The target is a peptidoglycan-recognition protein from a tetrapod, possibly a single domain of it. The site is a surface of loops that mixes positively charged and nonpolar side chains.

Target sequence: LSPALPALGGEKQSLAPSGAAGDTAQPGDPRCPTIISRRQWGARPPRIRVPLKTPVSFVIIHHTEGNRCTSQASCSREVKGIQNYHMNTQRWPDIGYNFLIGGDGRVYEGRGWRTVGAHAYGWSHRSLGFSFLGNFSNRIPSAAALNAAKSLIQCAVKRGFLKRSYTLKGHRNMNPTSCPGNALYRVISKWPRFKP

The starting design, an 82-residue minibinder: QSEESYIIKVKKLDENKFLVEVYLPNGKVLPVEVEFGEDATLKGVSEREIGNKPVLVIFYADDDGDVGELPISIEDLIKAHQ

Folding the sequences together gives this model.
Amino acid sequence: LSPALPALGGEKQSLAPSGAAGDTAQPGDPRCPTIISRRQWGARPPRIRVPLKTPVSFVIIHHTEGNRCTSQASCSREVKGIQNYHMNTQRWPDIGYNFLIGGDGRVYEGRGWRTVGAHAYGWSHRSLGFSFLGNFSNRIPSAAALNAAKSLIQCAVKRGFLKRSYTLKGHRNMNPTSCPGNALYRVISKWPRFKP
Amino acid sequence: QSEESYIIKVKKLDENKFLVEVYLPNGKVLPVEVEFGEDATLKGVSEREIGNKPVLVIFYADDDGDVGELPISIEDLIKAHQ
């Protein structure tokens, strides 16, 4: 047990609950899901950003309507493609979502916790946008993805980015759209704090 | 700028940061801090009406000369500052 591996699972890390958090990057960590950083998936830098005043009152669930993915490699490619579409075709300053959720159970950092998104017109300054990678009109996301989204919401509350009194919405509840798809919408409508 | 009653002022905060202030008719000021990447520059700000609702638009250009827009709902800003 050395400083390089002293907490076993890292030279510089400890995983004791109160003063030694568990090893970082553990799949299924109940506190926060694994988050793949912008650097890790190869994000382009944003052209501009507006700081998000946190904690926010809303978390809004989306789907991307694009390809599903089941590995870090394929999900990273999908996120890169979405960023390019948003920045090149729609001429947005960056990928529009705050975070994206892959079928691999990993979360991909979009604009992150502290930047206003472009995901729900009229609501993005008061919300976090979490988008499932894929089209969920006629199928639900994987269990790993659903669990990661639930963990991400709890992580947001615990870290002070989302109010404890938050409201959970699907995108269709805020704007005229079918997003996040009928199948996914039925799932999230049963989650805590959901209001149509 | 339009004929709307809003006044929009822009202050440079540092090399890559601007403060865009929306002055409401009641005297309240809604601040929007905007941070630019190295390859983007501010080209202007304006107010538009979309669907009978006011929208703040921030125009920017990147090093490639492409012009982008960042529309911001003024109603959303008001609610975010409550």

The site spans three stretches of the target: Pro46 to Lys53, Arg91 to Pro93, and Tyr121 to Arg126. The binder meets the first two with its strands and a loop, and the third mainly with its helix. All structures here are predicted, and every binding outcome is computed from them, not measured. Each variant mutates the running best, which at first is the starting binder.

## Variant 1

What happens with Glu35 to Asp, Val55 to Lys and Leu70 to Gln?

Prediction: The variant is expected to be a much weaker binder. Glu35 originally forms a salt bridge with target Arg49, Leu70 rests against target Ile48, and Val55 grazes target Tyr121. The variant has no reliable placement on the target. A shorter acid and two polar replacements for nonpolar residues could each contribute.

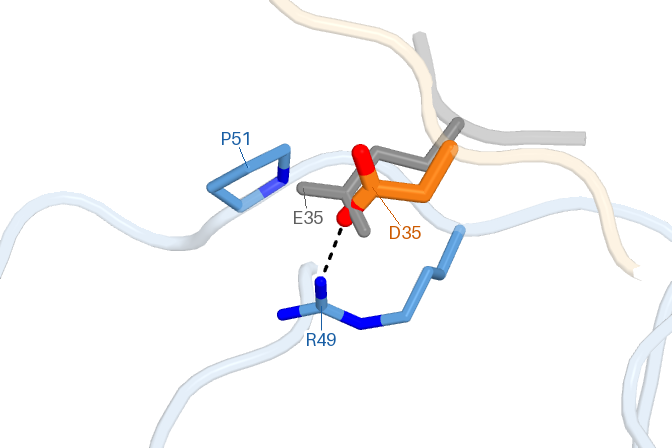
Glu35 to Asp, with the old side chain in gray, the new one in orange, and target Arg49 and Pro51 in blue. Dashes in these pictures mark polar contacts in a single prediction; the discussion ignores those that don't recur across predictions.

## Variant 2

What does Asp76 to Glu do on its own?

Prediction: This design is predicted to bind more weakly than the running best. From the helix, Asp76 hydrogen-bonds to the backbone of target Trp123, Ser124 and His125 and forms a salt bridge with target Arg126. Glu keeps a rearranged set of hydrogen bonds but loses the bridge, and binder Asp62, Ile72 and Ser73 lose packing contacts. The shorter acid seems to fit this loop better.

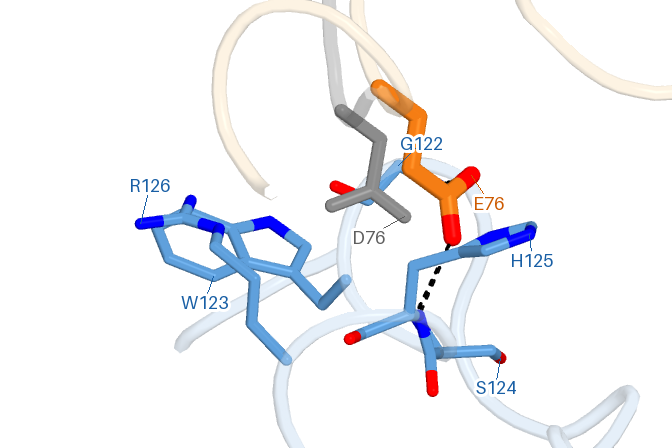
Asp76 to Glu beside the target loop from Gly122 to Arg126.

## Variant 3

How does the binder fare with Phe36 to Tyr and Leu77 to Asn?

Prediction: It scores far below the running best. Phe36 lies against target Ile48 and Leu77 against target His125, but no dependable complex emerges after mutation. Both changes put polar groups at packing contacts, which may be costly without hydrogen-bond partners.

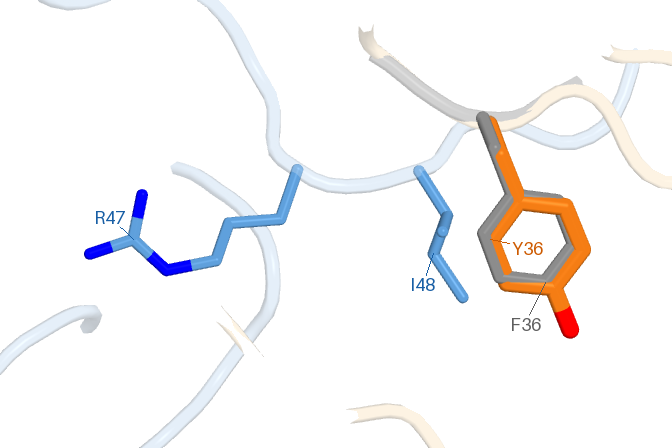
Phe36 to Tyr near target Arg47 and Ile48, with the variant overlaid on the earlier pose.

## Variant 4

What follows from Glu33 to Leu with Val67 to Ala?

Prediction: A weaker binder is expected. Leu33 touches target Pro51 just as Glu did, and position 67 goes from brushing target Arg91 to making a backbone hydrogen bond with it. These contacts do not explain the decline.

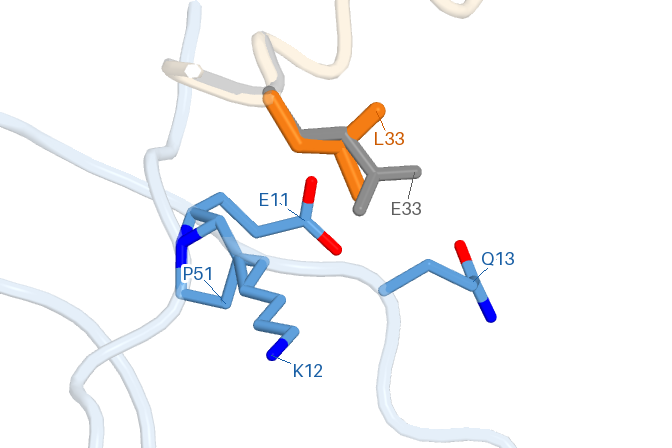
Glu33 to Leu near target Pro51 and Glu11 to Gln13, with the old binder overlaid on the new pose.

## Variant 5

What if Asp76 to Glu is paired with Lys79 to Arg?

Prediction: The variant is predicted to bind far more weakly. Glu76 again lacks the salt bridge to target Arg126. Arg79 adds a hydrogen bond to the backbone of target Gly122 but, like Lys, holds a positive charge near target Arg126. The binder shifts, and its Val32 leaves target Val50. Since Glu76 alone costs less, Arg79 appears to add to the loss in this setting.

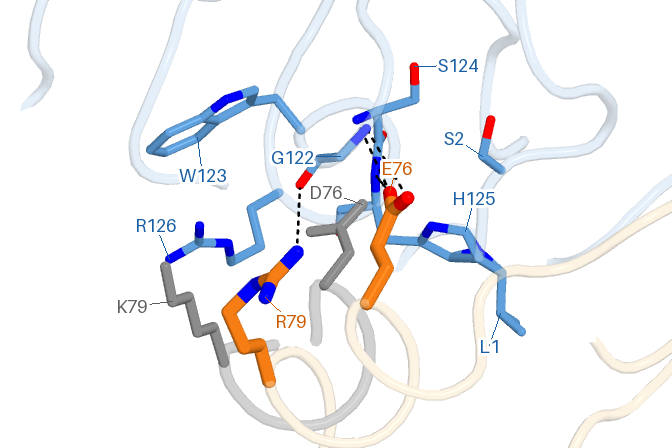
Asp76 to Glu and Lys79 to Arg, with target residues including Gly122 to Arg126.

## Variant 6

How do Glu33 to Arg, Glu69 to Arg and Leu77 to Phe play out?

Prediction: Together they score far below the running best. Position 33 stays on target Pro51, position 69 loses its faint contact with target Arg91, and position 77 moves from target His125 to Val50 as the binder shifts. Binder Ala80 picks up target His125, but binder Val32, Ile72 and Ser73 lose their packing. Extra positive charge may suit this arginine-rich site poorly, or the larger ring may displace the helix.

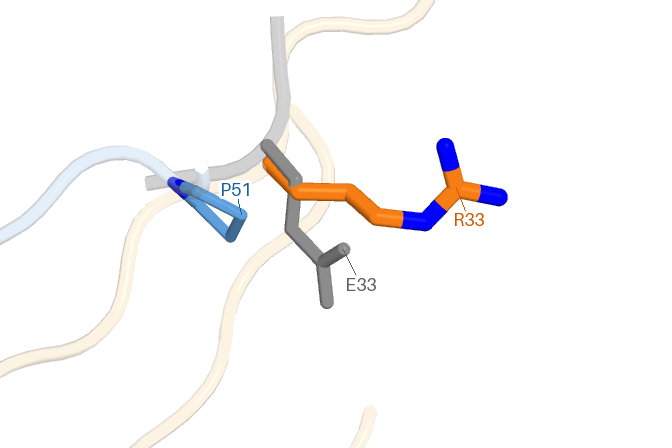
Glu33 to Arg next to target Pro51.

## Variant 7

What is the effect of Glu35 to Arg with Glu69 to Met?

Prediction: The variant scores about level with the running best and is not carried forward. Arg35 trades the salt bridge with target Arg49 for a close like charge, but keeps the backbone hydrogen bond and reaches target Pro51. Met69 remains peripheral, and binder Leu77 leaves target His125. The backbone pairing at position 35 may matter more than its charge.

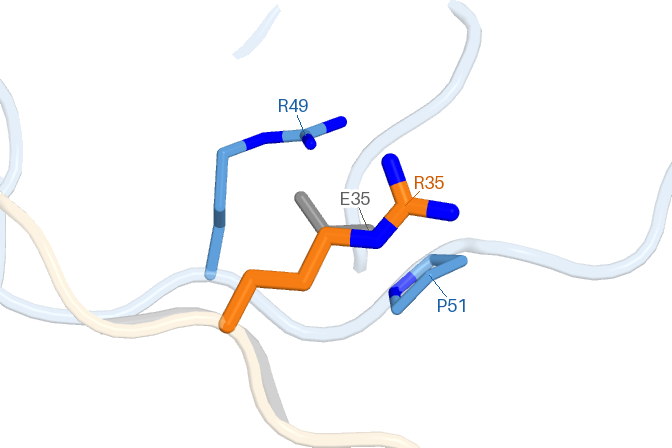
Glu35 to Arg with target Arg49 and Pro51.

## Variant 8

What comes of Gly37 to Met, Asp66 to Gly and Leu70 to Trp?

Prediction: This is expected to be a far weaker binder. Met37 keeps the backbone bond to target Arg47 and adds packing, while position 66 still only skims target Arg91. Trp70 extends beyond target Ile48 to Val50, Pro93 and Val116. Binder Asp62 and Asp64 gain salt bridges to target Arg91, though binder Ala80 leaves target Arg126. The contacts mostly grow, so they do not account for the drop.

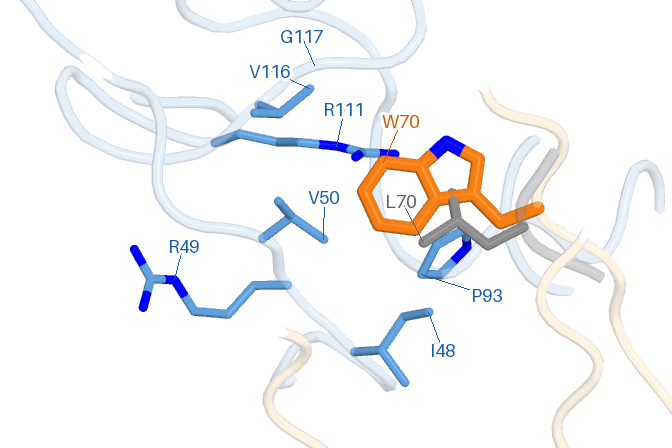
Leu70 to Trp among target Ile48, Val50, Pro93 and Val116.

## Variant 9

How does the design respond to Val32 to Ala, Ala40 to Leu and Gly68 to Ala?

Prediction: It is predicted to bind much more weakly. Beforehand, Val32 contacts target Val50, Ala40 contacts target Arg47, and Gly68 just reaches target Arg91. The new arrangement is too uncertain to read. Lost packing at position 32 and crowding at 40 or 68 are all possible causes.

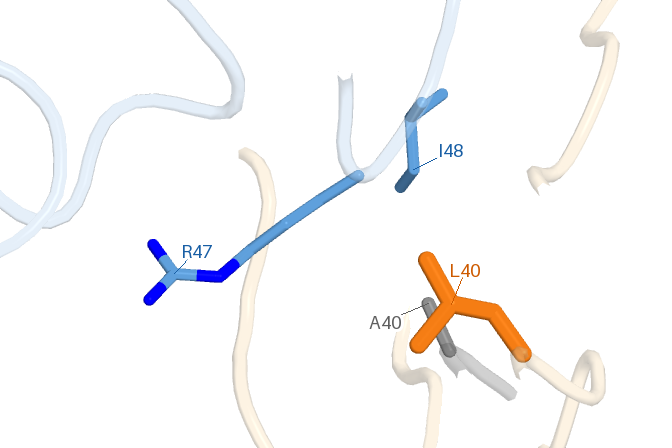
Ala40 to Leu beside target Arg47 and Ile48.

## Variant 10

What about Tyr60 to Met with Asp62 to Glu?

Prediction: The pair scores far below the running best. Tyr60 nestles against target Arg47, Ile48 and Pro93 and hydrogen-bonds to the backbone of target Arg91, while Asp62 forms a salt bridge with target Arg47. The variant cannot be positioned with confidence, perhaps because it lacks the flat ring or the short acid's geometry.

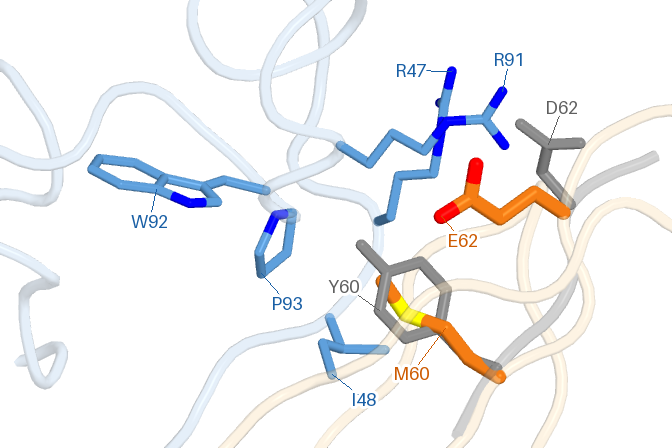
Tyr60 to Met and Asp62 to Glu near target Arg47, Ile48, Arg91 and Pro93, with the variant overlaid on the earlier pose.

## Variant 11

What does Ala80 to Lys do alone?

Prediction: A much weaker binder is expected. Ala80 sits against target Arg126, and with Lys there is no trustworthy model of the complex. A long, positive side chain probably crowds or repels that arginine.

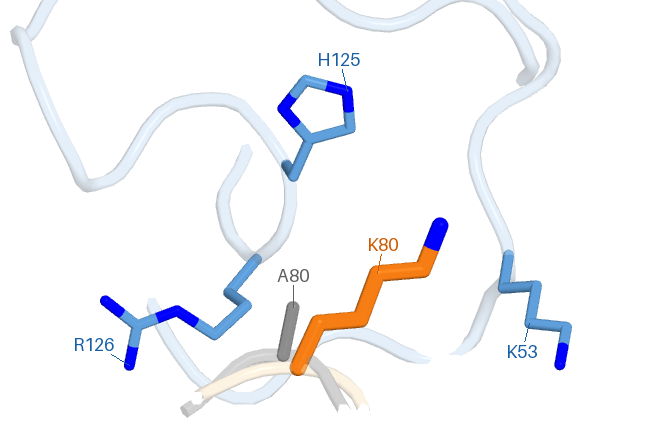
Ala80 to Lys with target Lys53, His125 and Arg126.

## Variant 12

What does Ala40 to Val do alone?

Prediction: The variant is predicted to bind more tightly and becomes the running best. Val40 contacts target Arg47 as Ala did, while binder Asp62 stops packing against that residue. The branched side chain may cover the arginine's nonpolar stem more fully. Val40 is carried forward.

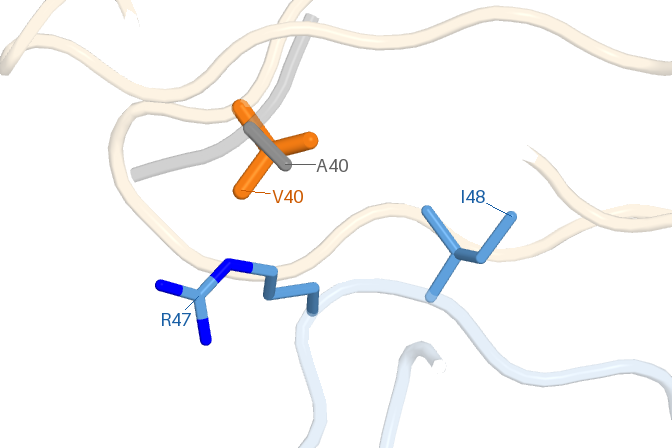
Ala40 to Val beside target Arg47 and Ile48.

## Variant 13

What happens with Val55 to Met and Tyr60 to Val?

Prediction: This design scores far below the new running best. Val55 only grazes target Tyr121, whereas Tyr60 lies against target Arg47 and Ile48 and bonds to the backbone of target Arg91. No reliable placement remains. As in variant 10, losing the ring is a plausible cause, though neither variant isolates it.

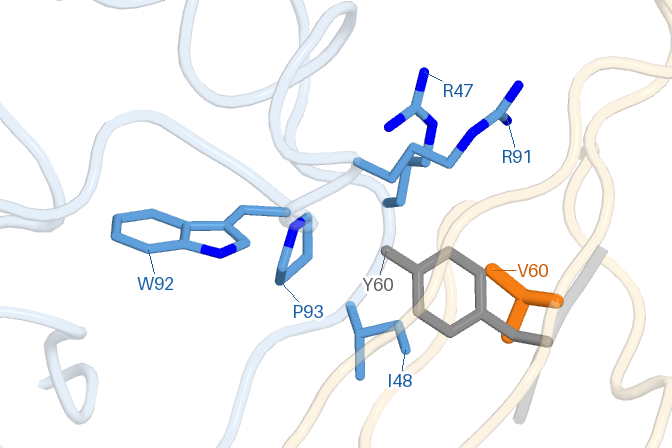
Tyr60 to Val among target Arg47, Ile48, Arg91 and Pro93.

## Variant 14

How does the binder fare with Asp39 to Gly and Tyr60 to Phe?

Prediction: It is expected to be a stronger binder, and both mutations join the running best. Phe60 gives up the hydrogen bond to target Arg91 but keeps target Arg47 and Ile48 and adds Pro93. Binder Glu69 now pairs backbones with target Arg91, binder Val55 meets target Tyr121, and binder Leu70 meets target Pro93, although binder Asp76 loses a hydrogen bond to target His125. The ring seems to matter more than its hydroxyl. Position 39 has no lasting contact either way, but Gly could help by relaxing the loop.

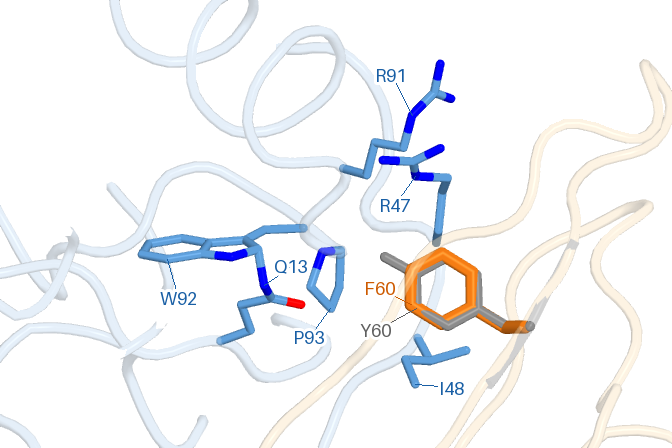
Tyr60 to Phe near target Arg47, Ile48, Arg91 and Pro93, with the old binder overlaid on the new pose.

## Variant 15

What follows from Leu77 to Phe with Ala80 to Leu?

Prediction: The result is predicted to bind far more weakly. Position 77 still touches target His125 and position 80 still touches target Arg126, so the contacts offer no explanation. This face of the helix may have little room for extra bulk.

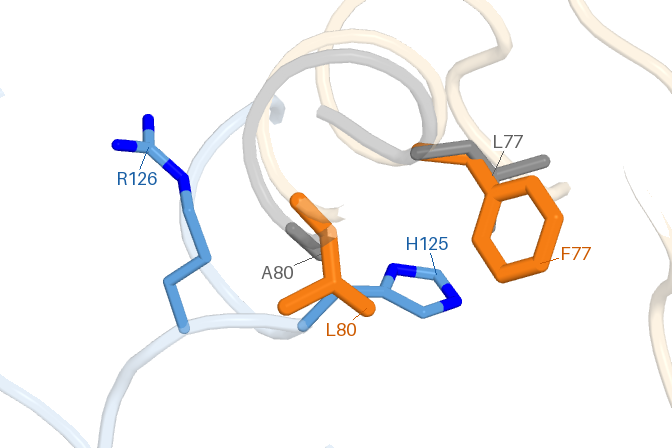
Leu77 to Phe and Ala80 to Leu with target His125 and Arg126.

## Variant 16

What comes of Ile50 to Leu, Val55 to Ala and Leu70 to Ala?

Prediction: The variant scores above the running best and replaces it. Binder Leu50 settles against target Tyr121, which Ile hardly reached, while Ala55 recedes from it. Ala70 keeps target Pro93 but releases target Ile48, which binder Ile58 now contacts. The smaller side chains may let their neighbors approach, though no single mutation can be credited.

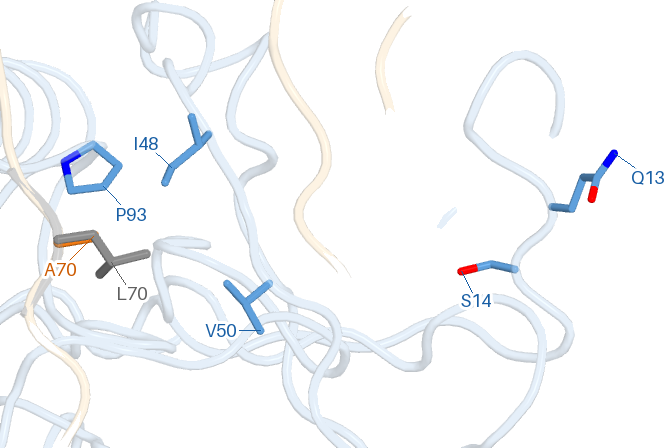
Leu70 to Ala near target Ile48, Val50 and Pro93.

## The overall best

Variant 16 is the overall best, predicted to bind far more tightly than the starting design, with a confidently modelled interface. It carries Asp39 to Gly, Ala40 to Val, Ile50 to Leu, Val55 to Ala, Tyr60 to Phe and Leu70 to Ala.

Final sequence: QSEESYIIKVKKLDENKFLVEVYLPNGKVLPVEVEFGEGVTLKGVSERELGNKPALVIFFADDDGDVGEAPISIEDLIKAHQ

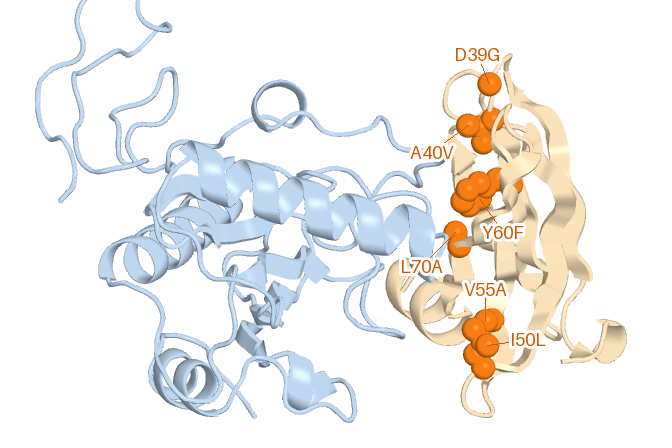
The final complex, with the target in pale blue, the binder in pale orange, and side chains that differ from the start as orange spheres.

## What this target wants

The predictions favor nonpolar cover for target Ile48, Pro93 and the stem of Arg47. The binder supplies it with an aromatic ring at 60, Val at 40 and a small residue at 70, supported by Val34, Phe36 and Ile58. Only Val40 is shown to help on its own. Binder Val32 and Leu50 extend that cover to target Val50 and Tyr121, respectively.

They also favor backbone hydrogen bonds from binder positions 35, 37 and 69 to target Arg49, Arg47 and Arg91, and short acids at 62 and 76. Binder Asp62 pairs with target Arg47, while binder Asp76 holds both the backbone of the target's His125 loop and the charge of its Arg126.

The predictions argue against Glu at binder position 76 and Lys at 80. Less certainly, because these mutations come in groups, they disfavor removing the ring at 60, placing polar or bulky residues at 70 or 77, and putting Leu at 80. Additional contacts alone do not ensure tighter predicted binding.